# Substitutions in a minibinder against a GrpB domain

The target was a GrpB domain from Bacteroidota, a predicted nucleotidyltransferase of the UPF0157 family.

Target sequence: MLILPYSPEWPSQFLLIGELLTTALGPAHLRIEHIGSTAVPGLAAKPIIDIDIVYAQDASLQAIIEALNSLGYFHNGDQGIPGREVFKRRKPSAGHPVLDQIQHHLYACPEGNPELRRHLLFRDYLRTNEEAREEYAQLKSSIATAAAQDRKQYAKLKEEGAREFVERVLAVAE

Starting minibinder: MKVSEAFDIFFELQDKYFPDSDIDVDDIDIEDIEDIAYYVSKELGEEKGEAVFLLMKDNHLPFPNY

Backbone model:
Amino acid sequence: MLILPYSPEWPSQFLLIGELLTTALGPAHLRIEHIGSTAVPGLAAKPIIDIDIVYAQDASLQAIIEALNSLGYFHNGDQGIPGREVFKRRKPSAGHPVLDQIQHHLYACPEGNPELRRHLLFRDYLRTNEEAREEYAQLKSSIATAAAQDRKQYAKLKEEGAREFVERVLAVAE
Amino acid sequence: MKVSEAFDIFFELQDKYFPDSDIDVDDIDIEDIEDIAYYVSKELGEEKGEAVFLLMKDNHLPFPNY
Repeated sequence: MLILPYSPEWPSQFLLIGELLTTALGPAHLRIEHIGSTAVPGLAAKPIIDIDIVYAQDASLQAIIEALNSLGYFHNGDQGIPGREVFKRRKPSAGHPVLDQIQHHLYACPEGNPELRRHLLFRDYLRTNEEAREEYAQLKSSIATAAAQDRKQYAKLKEEGAREFVERVLAVAE
Repeated sequence: MKVSEAFDIFFELQDKYFPDSDIDVDDIDIEDIEDIAYYVSKELGEEKGEAVFLLMKDNHLPFPNY
């Protein structure tokens, strides 16, 4: 099943990764945010932990890149979304007992970044709006059924079918 | 071109030209999209290659965060 019921393990998995990131990056001028559907209690989701590293404008992105390289990530650029820098696990896997065992997406964004703002608004709105949360869960479940649980078909149908919902939430949350 | 059509063309050409790829759909990046769009342009024309590139870039890359 592509969409799993909400798991209370997801916050714990986020914290495990977050501790490693904080240790490698140092505590100054940074915060680590759990984003996406796994950051919303009660929301069914794909079991992938989405993470934003938020850095102060006076912090060095290059220093973040170097610290993450030491943990086995590589910097994959902003991927066309200005300021939202993407980091991926280097392949082949080194077999890290946390970072290569817990599925996650890792990003770094400076404070004030517009995409970071969208991530946090979406998460925060769904955390406090049960009706919206249930609507999104049912939408994703319907899409997964229509895709016959195929990952490529799910991605295609989600982009078609969920975009309006996401934009509506962001418009209301602003 | 509709977003669904762009995804269909993208995955068809990905399977054709990169059949041994094990890239997770969530890990497709802009360079992967560029590579596939090149073959779309060669097989289906530059207009369709550009459309597939732009639609995949704009619709796929940001959306996994939601």

Nothing here was measured: the structures were predicted, and every binding outcome was inferred from them.

## Ser4Lys, Phe7Leu, Asp26Ser and Tyr66Val

The binder received lysine in place of Ser4, leucine in place of Phe7, serine in place of Asp26 and valine in place of Tyr66. Predicted affinity fell sharply, and the starting sequence remained the working design.

The mutant could not be placed reliably on the target. Previously, Ser4 and Phe7 had lain against the target's Lys156, Asp26 had paired with its Lys46, and the terminal Tyr66 had nestled among its Arg118, His119, Phe122 and Val166. No single substitution could be blamed.

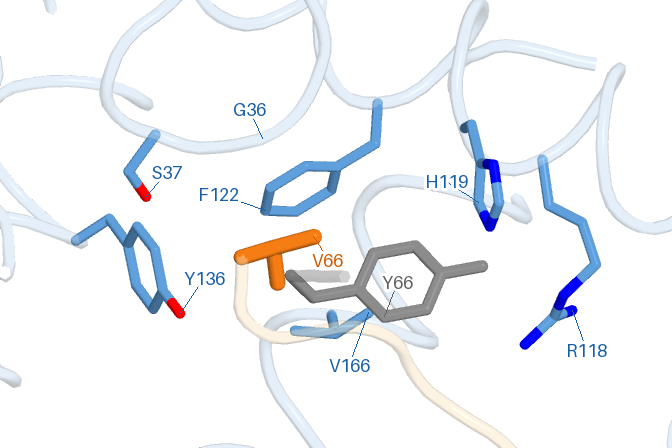
Valine (orange) in place of the binder's Tyr66 (gray), with target residues in blue, including Arg118, His119 and Phe122. Throughout, dashed lines are the polar contacts of just the one model drawn; some don't hold up in repeat predictions, and the text doesn't count them.

## Asn65Gly

Glycine in place of Asn65, in the binder's tail, had an essentially neutral predicted effect and was not kept. The asparagine had hydrogen-bonded to the target's Arg84, Tyr107 and His119, whereas glycine only grazed the surface. Those bonds apparently contributed little overall.

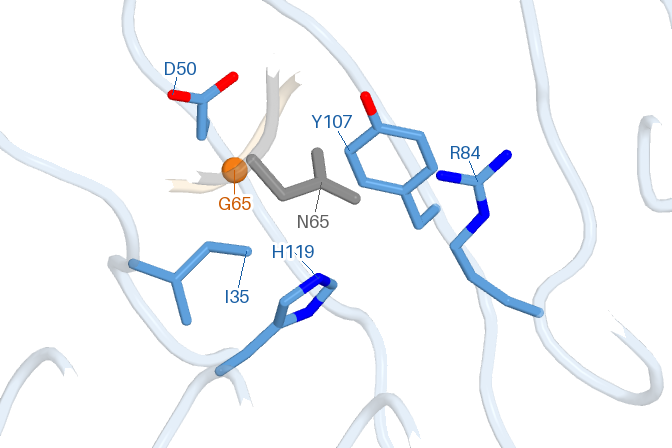
Glycine in place of Asn65, near the target's Arg84, Tyr107 and His119.

## Leu61Asp

With aspartate in place of Leu61, in the binder's third helix, the mutant ranked about level, and the working design stood. Leucine had brushed the target's Gln79, Ile81 and Arg84; aspartate made no lasting contact. Elsewhere, the binder's Asp22 gained a salt bridge to the target's Lys91, with no evident net benefit.

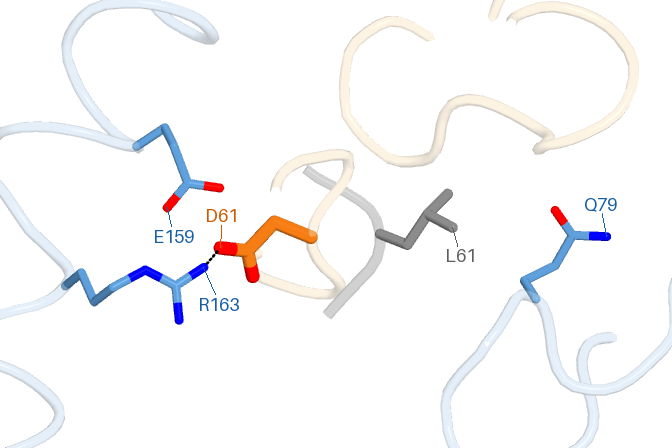
Aspartate in place of Leu61, with the target's Gln79, Glu159 and Arg163.

## Asp58Asn

Asparagine in place of Asp58, also in the third helix, ranked higher and entered the working design. Both residues only skimmed the target's Arg163, so the contacts did not explain the gain. Removing a charge from a very acidic binder may have helped.

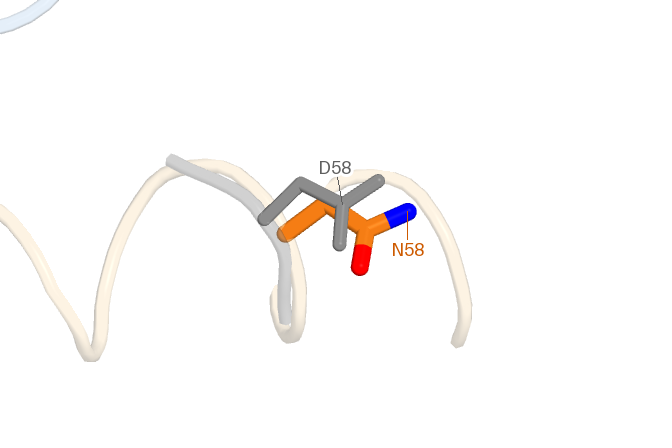
Asparagine in place of Asp58, with no target residue close enough to draw.

## Ser4Gln, Asp24Lys, Ile30Ala and Asn59Gly

This mutant carried glutamine in place of Ser4, lysine in place of Asp24, alanine in place of Ile30 and glycine in place of Asn59. It was far inferior by the score and was discarded.

No dependable binding arrangement emerged. The original residues had engaged the target's Glu160, Arg151, Gln79 and Arg163, respectively. Lysine at 24 turned a salt-bridge partner of Arg151 into a like charge, a plausible but unisolated cause.

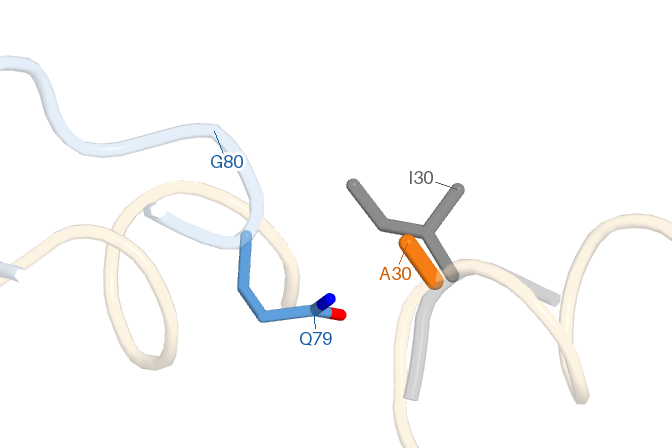
Alanine in place of Ile30, near the target's Gln79 and Gly80, with the mutant overlaid on the earlier design's pose.

## Ile30Asn

Predicted affinity was lower with asparagine in place of Ile30, in the second helix, so isoleucine stayed. Each residue rested against the target's Gln79 and formed a backbone hydrogen bond to it. A branched hydrocarbon perhaps covered that surface better than a polar amide, although neighbouring binder contacts also shifted.

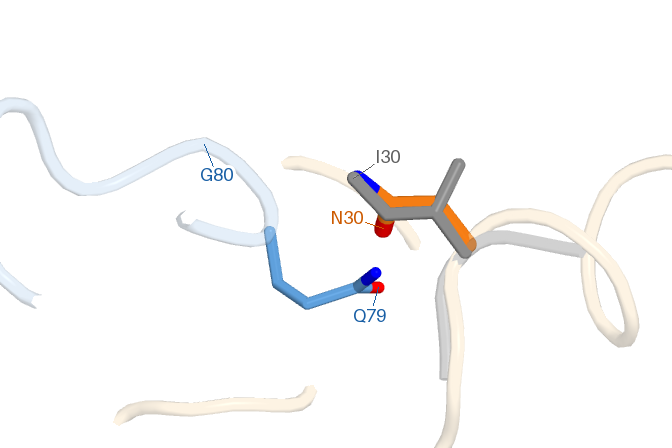
Asparagine in place of Ile30, beside the target's Gln79 and Gly80.

## Ser4Tyr, Phe7Gln, Phe63Ser and Tyr66Leu

Tyrosine in place of Ser4, glutamine in place of Phe7, serine in place of Phe63 and leucine in place of Tyr66 were combined. The predicted effect was strongly negative, and none was retained.

Tyr4 lost the hydrogen bond to the target's Glu160, and Gln7 kept Lys156 but released Ala155 and Glu159. Ser63 abandoned the target patch around Ala162 and Val166. Leu66 still met Phe122 and Val166 but lacked tyrosine's bonds to Glu115 and Arg118. The loss of aromatic surface probably mattered, though the individual effects were inseparable.

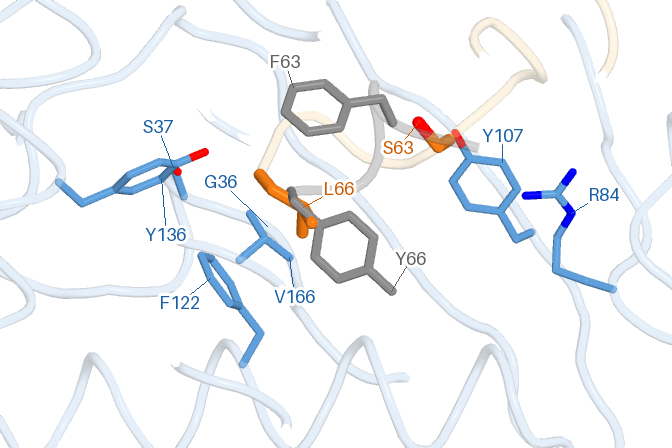
Leucine in place of Tyr66 and serine in place of Phe63, with target residues including Tyr107, Phe122, Tyr136 and Val166.

## Phe11Ile

Isoleucine in place of Phe11, in the first helix, ranked far lower and was dropped. Both side chains touched the target's Lys152, but the binder's Val25 lost contact with the target's Arg151. A flat ring can shelter a lysine's hydrocarbon stem and attract its charge, which may be why an aliphatic residue served poorly.

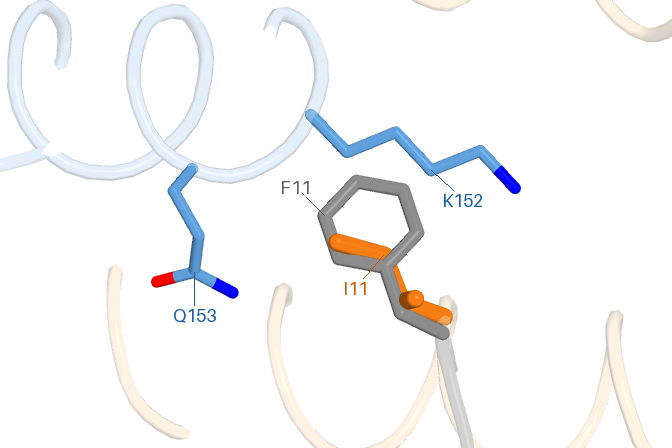
Isoleucine in place of Phe11, near the target's Lys152 and Gln153.

## Tyr66Phe

Predicted affinity fell with phenylalanine in place of Tyr66, and the working design kept tyrosine. The ring held its position among the target's Arg118, His119, Phe122 and Val166, and backbone bonds to Tyr136 and Lys158 survived. The hydrogen bonds to Glu115 and Arg118 disappeared, suggesting that the hydroxyl itself was valuable.

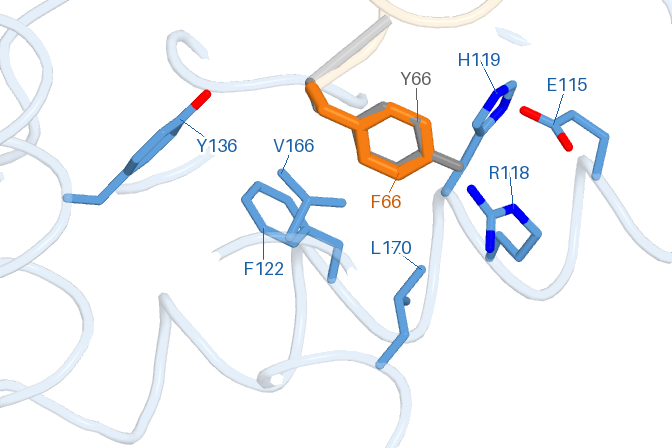
Phenylalanine in place of Tyr66, surrounded by the target's Glu115, Arg118, His119 and Phe122.

## Pro64Arg

Arginine in place of Pro64, at the end of the third helix, was superior by the score and was carried forward. Proline had lightly touched the target's Asp50, while arginine found no consistent partner. The contacts offered no explanation; a freer backbone or a less negative net charge were possibilities.

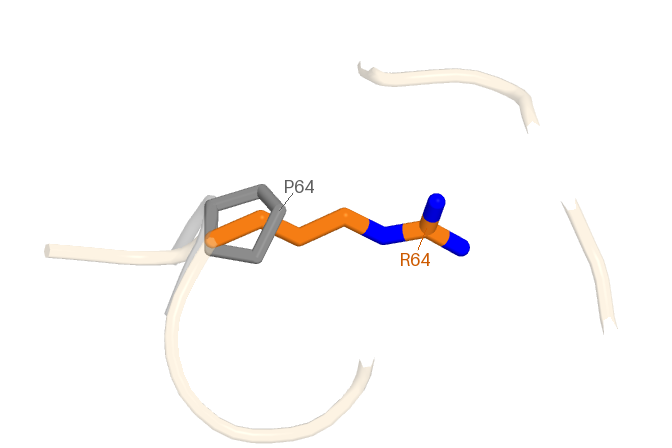
Arginine in place of Pro64, with no target residue near enough to be shown.

## Phe63Leu

The mutant with leucine in place of Phe63, in the third helix, ranked lower and was set aside. Leucine reached the same target residues: Lys158, Glu159, Ala162, Arg163 and Val166. Presumably the broader phenyl ring covered this helical face more completely.

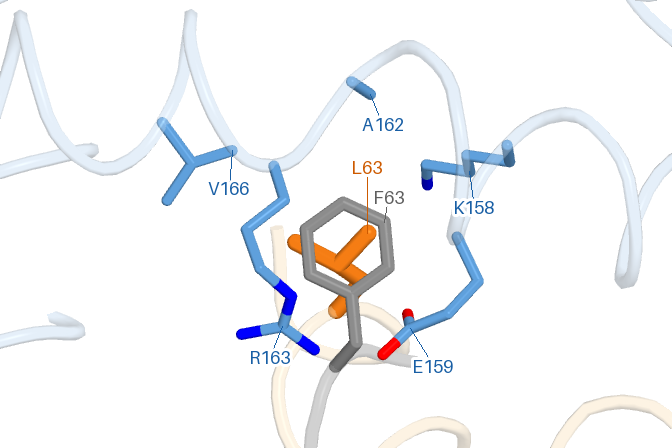
Leucine in place of Phe63, against the target's Lys158, Glu159, Ala162, Arg163 and Val166.

## Gln14Trp

Predicted affinity rose with tryptophan in place of Gln14, and this mutant became the working design. Glutamine, in the first helix, had hydrogen-bonded to the target's Lys152; the indole lay against that lysine instead. The binder's Asp26 also gained a backbone bond to the target's His105. As at Phe11, an aromatic face seemed to suit Lys152.

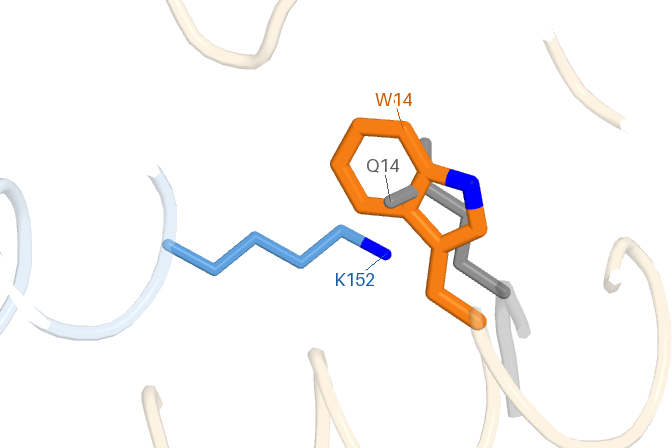
Tryptophan in place of Gln14, beside the target's Lys152.

## Asn59Gly

Glycine in place of Asn59, this time alone, had a negative predicted effect and was not adopted. The backbone bond to the target's Arg163 persisted, but the binder's Trp14 lost contact with the target's Lys152, and Tyr66 lost its bond to Arg118. Glycine's flexibility may have loosened the third helix and altered the binder's seating.

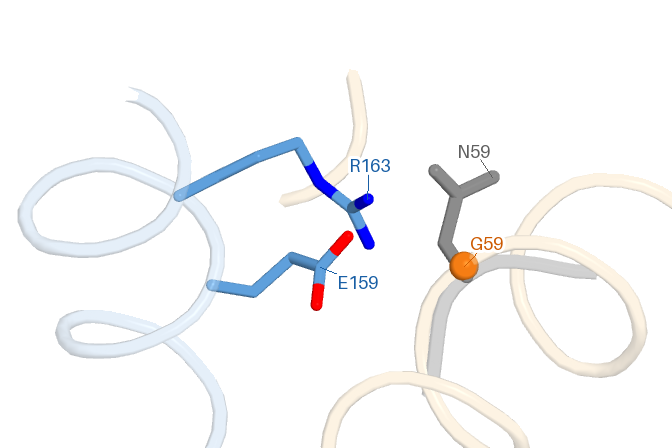
Glycine in place of Asn59, near the target's Glu159 and Arg163.

## Ile9Leu, Glu12Lys, Leu13Ala and His60Leu

The binder took leucine in place of Ile9, lysine in place of Glu12, alanine in place of Leu13 and leucine in place of His60. Predicted affinity was higher, and all of them joined the working design.

The first-helix positions 9, 12 and 13 had no persistent target partner before or after, and position 60 merely brushed the target's Ala155. The binder's Asn59 gained contact with the target's Glu159 and a side-chain bond to Arg163, while Ser4 released Glu160. The benefit was probably indirect and could not be assigned to one substitution.

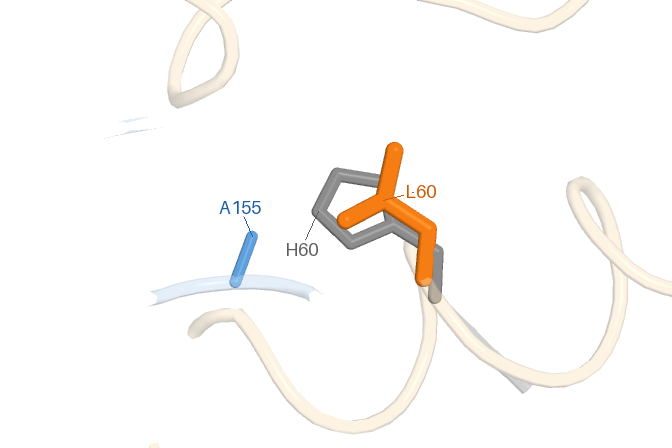
Leucine in place of His60, near the target's Ala155.

## Leu61Ser

Serine in place of Leu61 was inferior by the score, so leucine remained. A faint contact with the target's Gln79 vanished, and the binder's Val25 lost the target's Ala155. Since aspartate had been tolerated here in an earlier background, a simple need for hydrophobicity did not fit, and the cause stayed unclear.

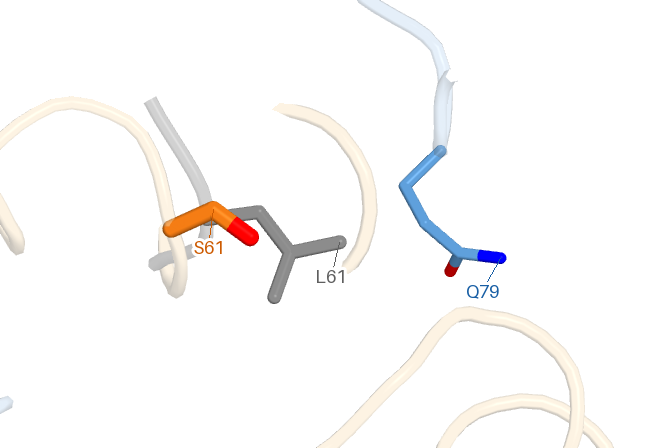
Serine in place of Leu61, near the target's Gln79.

## Tyr66Asn

With asparagine in place of Tyr66, predicted affinity fell, leaving the working design unchanged. Asparagine only grazed the target's Tyr136, giving up the ring contacts and the bonds to Glu115 and Arg118. A short polar side chain apparently could not fill the pocket or reach those partners.

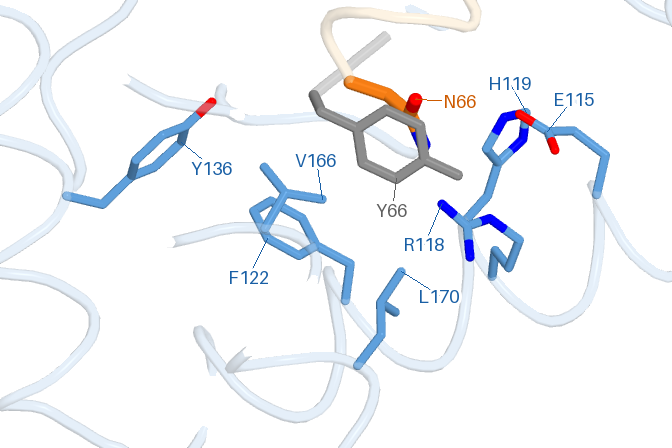
Asparagine in place of Tyr66, with the target's Glu115, Arg118, Phe122 and Tyr136.

## The final design

The best design combined Leu9, Lys12, Ala13, Trp14, Asn58, Leu60 and Arg64. It ranked far higher than the start, and its interface was predicted with confidence.

Final sequence: MKVSEAFDLFFKAWDKYFPDSDIDVDDIDIEDIEDIAYYVSKELGEEKGEAVFLLMKNNLLPFRNY

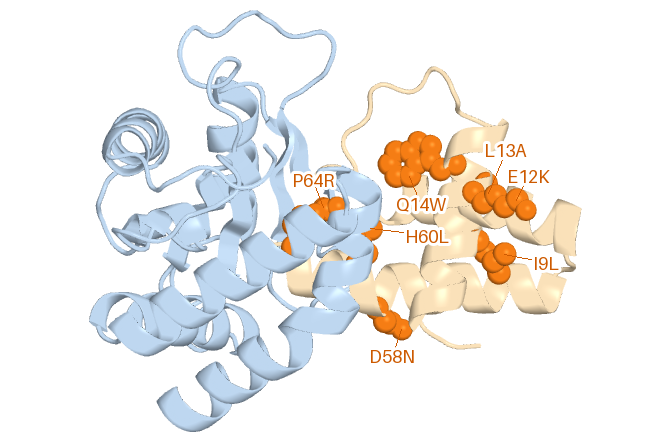
The final complex, with the target pale blue, the binder pale orange and side chains that differ from the start as orange spheres.

## What the predictions favored

The predictions favored aromatic binder residues at the main anchors: Phe11 and Trp14 against the target's Lys152, Phe63 against its Arg163 and Val166, and Tyr66 in the pocket by its Phe122, with a hydroxyl for Glu115 and Arg118. They also preferred isoleucine to asparagine at 30, against the target's Gln79, and asparagine to glycine at 59, beside its Arg163.

In the final model, the binder's Phe7 lay against the target's Lys156, and Asp8, Asp15, Asp24, Asp26 and Asp29 paired with target lysines and arginines, although none was tested alone. Away from those salt bridges, the favored substitutions at 12, 58 and 64 made the binder less acidic, possibly a useful direction. The changes to avoid, by these predictions, were smaller or aliphatic replacements for the aromatic anchors, loss of the Tyr66 hydroxyl, serine at 61, and several simultaneous substitutions at contacting positions.